Q: What surface of the target does this nanobody cover?

A: It covers a short helical stretch and the adjoining strand and loop near the C-terminus of an RNA-binding S4 domain-containing protein from Sphingomonas. All structures and outcomes here come from computation, not from experimental measurement.

Q: The target sequence is: MADTTLRLDQFLCFARFARTRSIAQALIGEGHIRLDGRAIHKSSAQVKVGSVLGLPVGGQVRVVRVEAIPDRRGPAPEAQACYRDLV

The starting nanobody is: QVQLQESGGGLVQPGGSLRLSCAASGFTLSSYNNRWYRQAPGEEREFVAFISKGGSFTNYADSVKGRFTISRDNGKNTLYLQMNSLKPEDTAVYFCVAILGPGKESWGQGTQVTVSS

Co-folded model of the target and the binder:
């Protein structure tokens, strides 16, 4: 499989976990995002197929596995194709 | 009772084709996103294909693009995977999956596909 990657801030925006890239950068900078079990503060951290993200949503944590790397912020079905909820 | 049941697996020569079916009962398949995964012995389960609940979007793992096609017959409540130009690397147990909500995954039992001369 090709080792395609995407910046974490772009991934959060394209996959519709953040409405804008700036919001994604704020979430990352505040230490709210985990990548492969590690708290990540760097917006340029690379996301690849198989990466596991921990995302705070209200009082709960969503854990998702990356299934494909998006190339744009498309409609919700396209975004949903890129990940699978683990919990 | 929610259930997914795969069928259509078997032994096929390299370059051959198979069509897998996944019949759903107890829920409407098209109300949810649907996926195929596969697992070779000693390996983690690998994403293969996706179809959105509305059918408007499909996506594939790079290793199968151009060879595999996911589809759904809503009248039969059945998900399909058409596999063409099969390679020995496609040998695996294939699973269909529907995610009915947070933490509510429905997985089939799997169907074996073996590609060997």
């Amino acid at each position: 499989m090709a080792d395609t990657t995407l910046r974490l801030d772009q991934f959060l925006c394209f996959a519709r976990f953040a409405r804008t890239r700036s919001i994604a950068q704020a979430l990352i900078g505040e230490g709210h995002i985990r990548l492969d079990g590690r708290a990540i503060h760097k917006s340029s951290a690379q996301v690849k197929v198989g990466s596991v993200l921990g995302l705070p949503v209200g009082g709960q944590v969503r854990v998702v596995r990356v299934e494909a790397i998006p190339d744009r912020r498309g409609p919700a079905p396209e975004a949903q194709a890129c990940y699978r909820d683990l919990v | 009772q929610v259930q997914l049941q795969e069928s259509g697996g078997g032994l096929v020569q390299p370059g051959g084709s198979l069509r897998l079916s996944c019949a759903a009962s107890g829920f409407t398949l098209s109300s949810y996103n649907n996926r195929w995964y596969r697992q070779a012995p000693g390996e983690e389960r690998e994403f293969v294909a996706f179809i959105s609940k509305g059918g408007s979007f499909t996506n594939y793992a790079d290793s199968v693009k151009g060879r595999f096609t996911i589809s759904r017959d809503n009248g039969k409540n059945t998900l399909y995977l058409q596999m063409n130009s099969l390679k020995p690397e496609d040998t695996a147990v294939y699973f269909c999956v529907a995610i009915l909500g947070p933490g509510k995954e429905s997985w089939g039992q799997g169907t074996q596909v073996t590609v060997s001369s």

Numbering each chain sequentially, how do they meet?

A: The binder's Phe50 and Phe57 rest on the target's helix, and its Asn33 and Arg35 hydrogen-bond to target Gln80, with Arg35 also reaching Tyr83. Binder Tyr37, Phe47, Ile99 and Glu105 gather around target Glu67 and Arg84.

Q: Every mutation is in the binder. What about Phe57→Asn + Glu105→Asn? Phe57, in CDR2, lies against target Pro77, Glu78 and Ala81, while Glu105, in CDR3, forms a salt bridge with target Arg84.

A: The mutant is far inferior to the start by the score, with no reliable pose. Losing either the ring or the charge could be responsible.

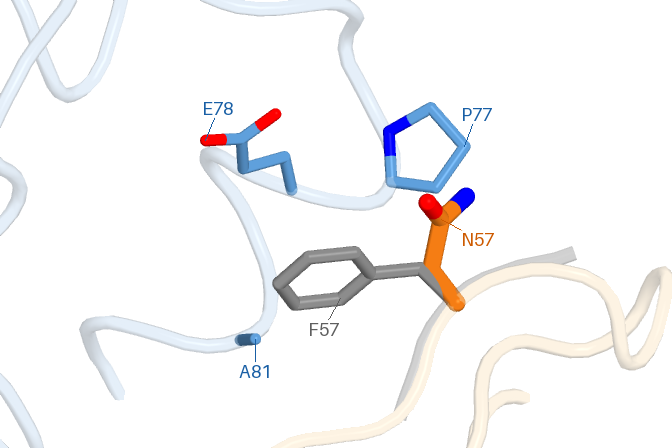
Phe57→Asn overlaid on the earlier pose near target Pro77, Glu78 and Ala81, with the old side chain gray, the new one orange and target residues blue. These views use one predicted model apiece and draw its polar contacts as dashes; only those that persist from model to model count as bonds in the text.

Q: And Asn59→Gln, at a CDR2 position that grazes target Ala68 and Ala81?

A: It is predicted to be neutral, so the start remains the running best. The longer amide settles against Ala81, apparently adding little.

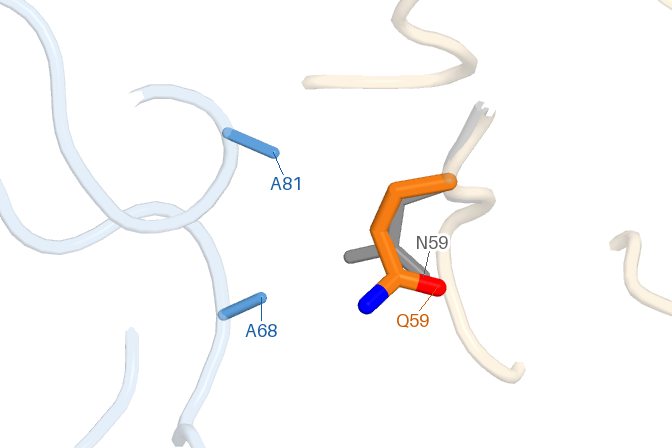
Asn59→Gln beside target Ala68 and Ala81.

Q: How does Phe57→Ile + Ile99→Leu fare? Phe57 covers the helix, and Ile99, in CDR3, leans on target Arg84.

A: Predicted affinity falls sharply, and no dependable pose emerges. Both positions stay hydrophobic, so shape may matter, though neither mutation can be singled out.

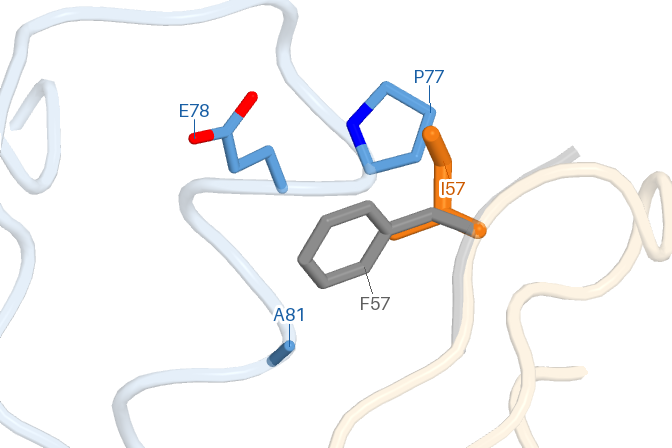
Phe57→Ile overlaid on the earlier pose near target Pro77, Glu78 and Ala81.

Q: What about Phe50→Trp, where the CDR2 ring sits against target Gln80 and Ala81?

A: It is strongly disfavored by the calculation, which cannot place the binder with confidence. The larger indole probably lacks room against the helix.

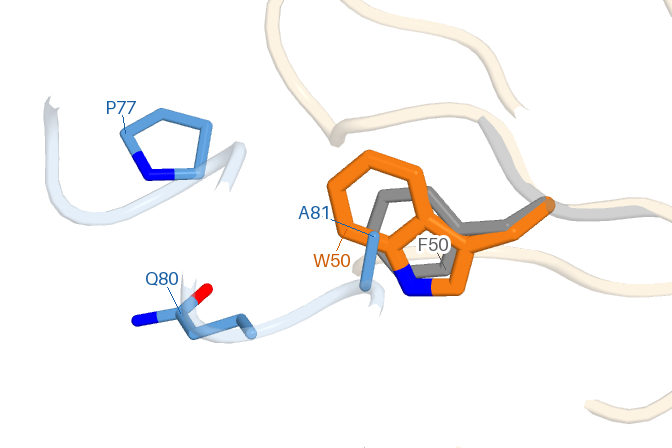
Phe50→Trp overlaid on the earlier pose near target Pro77, Gln80 and Ala81.

Q: Arg35, in CDR1, hydrogen-bonds to the backbone of target Gln80 and Tyr83. What does Arg35→Tyr do?

A: Predicted affinity is about unchanged, and the mutation is not kept. The binder shifts to a different pose, with Tyr35 hydrogen-bonding to target Asp71 and resting on Glu78. Arginine may therefore help specify the original arrangement.

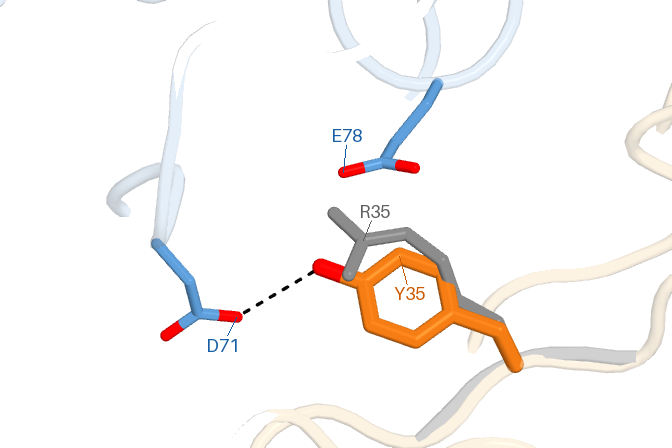
Arg35→Tyr near target Asp71 and Glu78, with the old binder overlaid on the new pose.

Q: And Arg35→Gly + Phe50→Tyr, changing both that backbone-binding residue and the ring against target Gln80 and Ala81?

A: The pair is predicted to be highly deleterious and yields no trustworthy pose. Glycine removes the side-chain hydrogen bonds, while the added hydroxyl may crowd the helix; their effects cannot be separated.

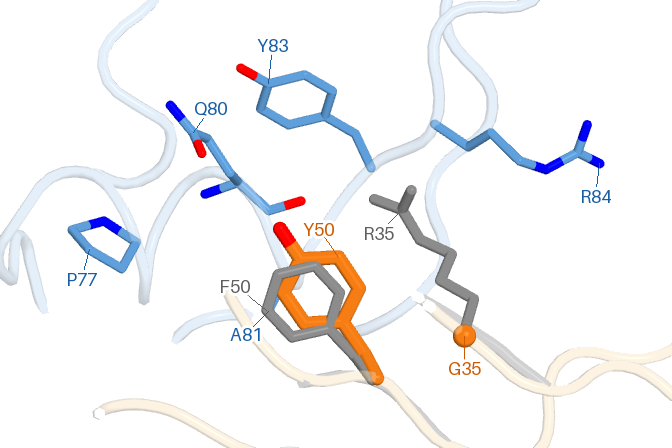
Arg35→Gly + Phe50→Tyr overlaid on the earlier pose near target Pro77, Gln80, Ala81, Tyr83 and Arg84.

Q: What of Ser52→Arg + Asn59→Gly in CDR2? Ser52 brushes target Pro77, and Asn59 brushes Ala68 and Ala81.

A: This is expected to reduce affinity greatly, and the pose becomes uncertain. Arginine's bulk or glycine's flexibility could disturb the neighboring aromatic contacts.

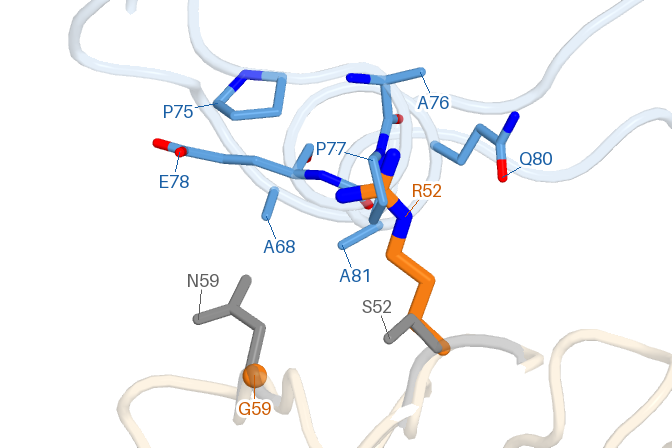
Ser52→Arg + Asn59→Gly overlaid on the earlier pose near target Ala68, Pro77, Glu78 and Ala81.

Q: Ser56, also in CDR2, makes only glancing contact with target Pro77. How about Ser56→Ala?

A: It is inferior by the score, without a reliable pose. So faint a contact does not explain the loss.

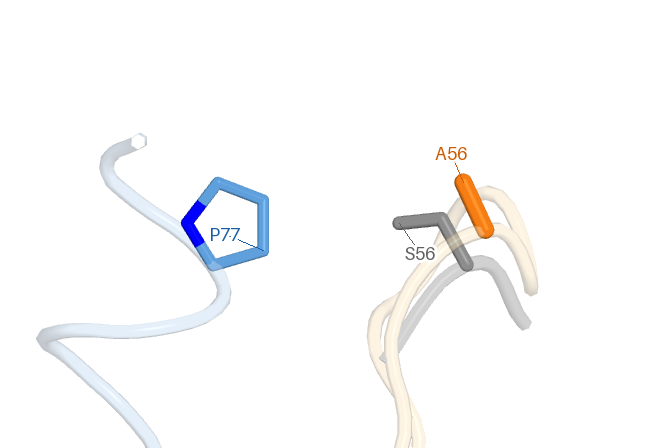
Ser56→Ala beside target Pro77.

Q: And Ser56→Arg, at the same spot by target Pro77?

A: The calculation disfavors it too, again leaving the pose unsettled. Since both small and large replacements lose ground, serine may support the loop's shape.

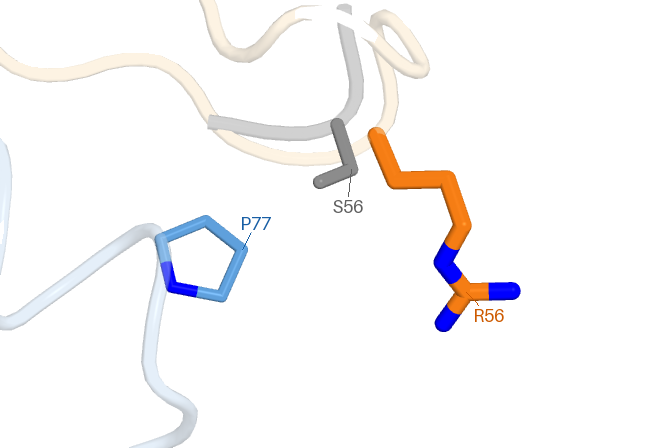
Ser56→Arg beside target Pro77.

Q: What about Phe57→Tyr + Asn59→Ser? The ring covers target Pro77, Glu78 and Ala81, and the amide grazes Ala68 and Ala81.

A: Predicted affinity rises, making this mutant the running best. Tyr57 keeps all three helix contacts, and Ser59 just reaches Ala81. Tyrosine preserves the flat face with a polar tip that may suit the surroundings, but neither mutation can take the credit alone.

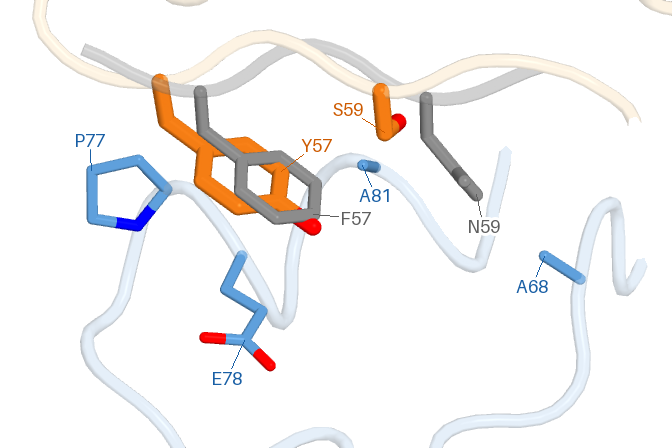
Phe57→Tyr + Asn59→Ser beside target Ala68, Pro77, Glu78 and Ala81.

Q: On that background, what does Ile99→Glu do to the residue leaning on target Arg84?

A: It is predicted to be beneficial and joins the running best. Glu99 has no persistent target contact, but binder Arg35 gains a hydrogen bond to the backbone of target Ala81. The benefit may be indirect, through positioning Arg35 or adding negative charge near Arg84.

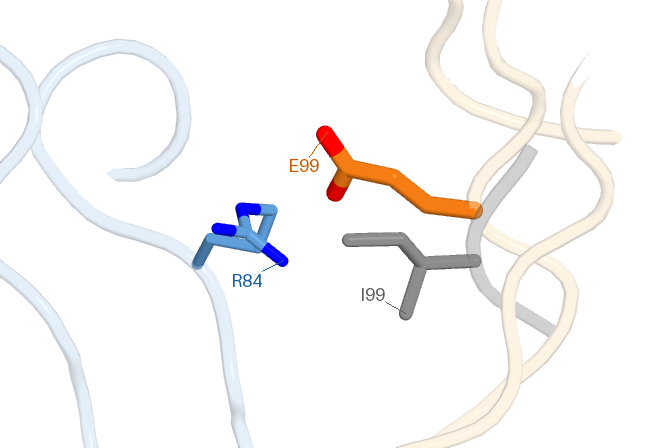
Ile99→Glu beside target Arg84.

Q: And Ser59→Asp, where serine just reaches target Ala81?

A: It is far inferior to the running best by the score, and no convincing pose remains. Asparagine and glutamine are tolerated here in the starting design, so charge is the likely problem, perhaps through repulsion from target Glu67 or Glu78.

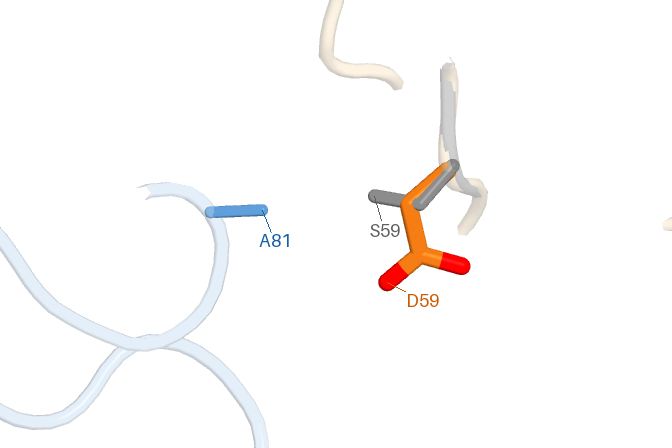
Ser59→Asp overlaid on the earlier pose near target Ala81.

Q: Glu105 lies along target Arg84 and forms a salt bridge with it. What about Glu105→Asp?

A: This is expected to enhance affinity and is carried forward. Asp105 keeps the salt bridge without the packing. Its shorter side chain may hold the charge in place with less flexibility to lose.

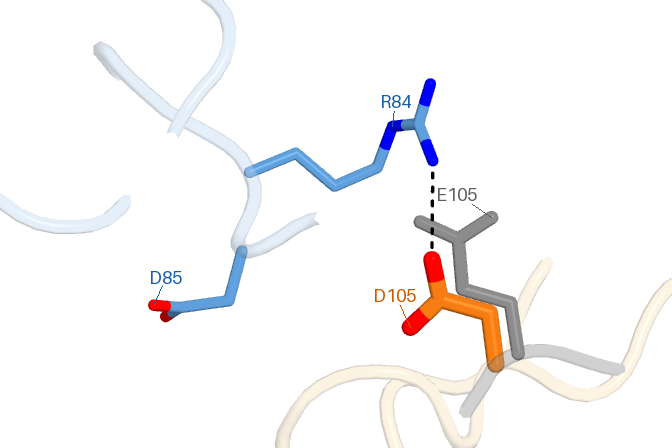
Glu105→Asp beside target Arg84 and Asp85.

Q: How does Gly103→His fare, at a CDR3 position skimming target Asp85, Leu86 and Val87?

A: Predicted affinity falls. His103 rests on Val87 and binder Tyr37 gains packing against target Arg84, so the contacts do not explain the loss. The loop may need glycine's backbone freedom.

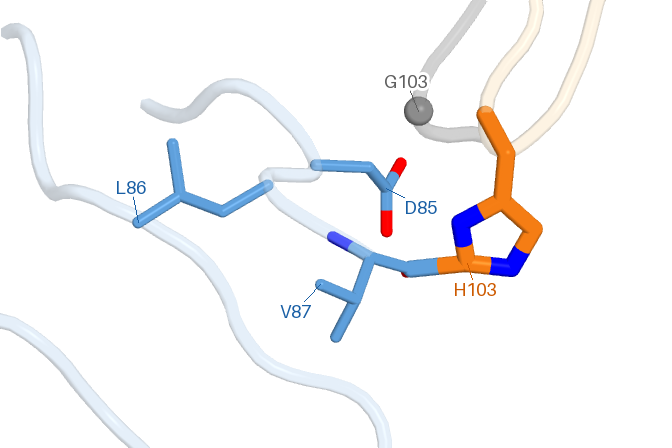
Gly103→His beside target Asp85, Leu86 and Val87.

Q: Arg35 now hydrogen-bonds to the backbone of target Gln80, Ala81 and Tyr83, and presses against Ala81. What about Arg35→Lys?

A: It is predicted to be strongly deleterious. Lys35 keeps only the Tyr83 bond, and binder Asp105 loses its salt bridge. New contacts from binder Tyr37, Ser52 and Gly103 to target Arg84, Pro77 and Val87, respectively, do not compensate. Lysine's amine probably cannot span the backbone carbonyls as arginine's broad guanidinium does.

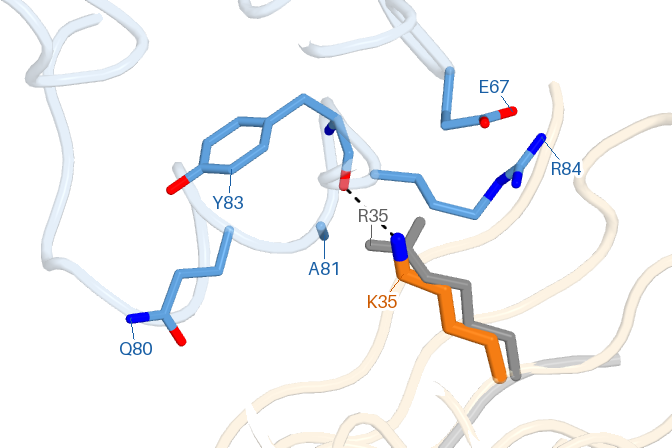
Arg35→Lys beside target Glu67, Gln80, Ala81, Tyr83 and Arg84.

Q: And Arg35→Met, replacing that same backbone-binding side chain?

A: It is about level with the running best by the score and is not kept. The pose changes, bringing Met35 against the target's Arg34. As with tyrosine, the tie seems to reflect another way of docking.

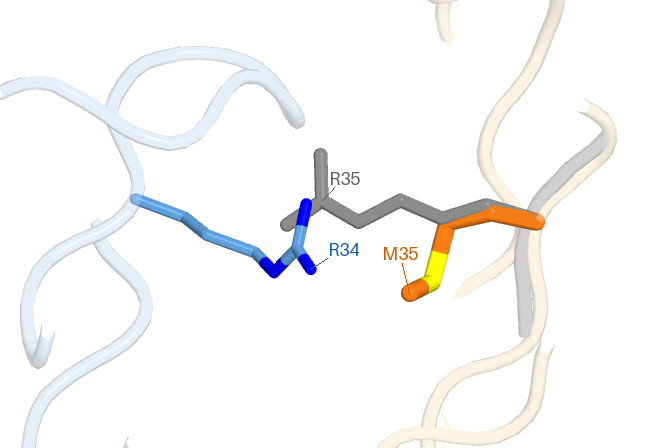
Arg35→Met near target Arg34, with the old binder overlaid on the new pose.

Q: What does Tyr57→Arg do, where the ring covers target Pro77, Glu78 and Ala81?

A: It is heavily disfavored by the calculation, with no credible pose. Although arginine could in principle pair with Glu78, this patch appears to prefer an aromatic face.

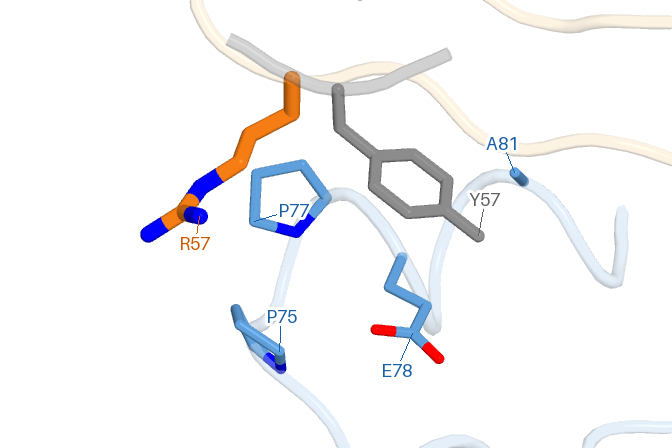
Tyr57→Arg overlaid on the earlier pose near target Pro75, Pro77, Glu78 and Ala81.

Q: Which design is best overall?

A: The one with Phe57→Tyr + Asn59→Ser + Ile99→Glu + Glu105→Asp. It is far superior to the start by the score, though its predicted interface carries only moderate confidence.

Its sequence is: QVQLQESGGGLVQPGGSLRLSCAASGFTLSSYNNRWYRQAPGEEREFVAFISKGGSYTSYADSVKGRFTISRDNGKNTLYLQMNSLKPEDTAVYFCVAELGPGKDSWGQGTQVTVSS

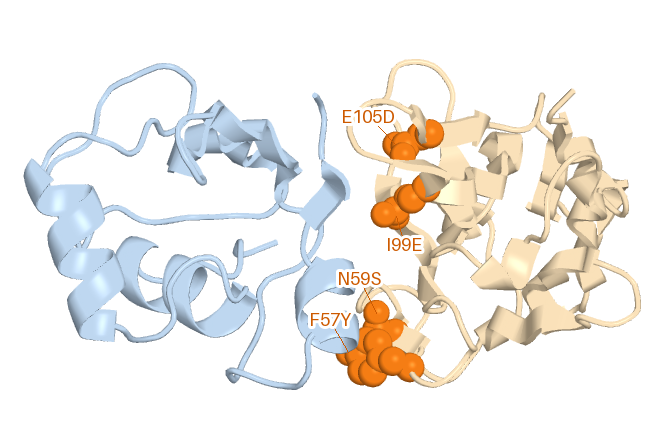
The whole final complex, with the target pale blue, the binder pale orange and the side chains that differ from the start as orange spheres.

Q: What does this target want from a binder?

A: The predictions favor aromatic rings on its helix: Phe50 against target Gln80 and Ala81, and Tyr57 across Pro77, Glu78 and Ala81. In this pose they favor Arg35 for the target backbone at Gln80, Ala81 and Tyr83, and a short acid, Asp105, opposite target Arg84. Binder Asn33 and Tyr37, never varied, add hydrogen bonds to target Gln80 and to Glu67 and Arg84, respectively. Around this core, the binder does best with Glu99, an uncharged residue at 59, and Ser56 and Gly103 left alone.

The predictions argue against tryptophan at 50, arginine at 57, aspartate at 59 and lysine at 35, while tyrosine or methionine at 35 changes the pose for no predicted gain.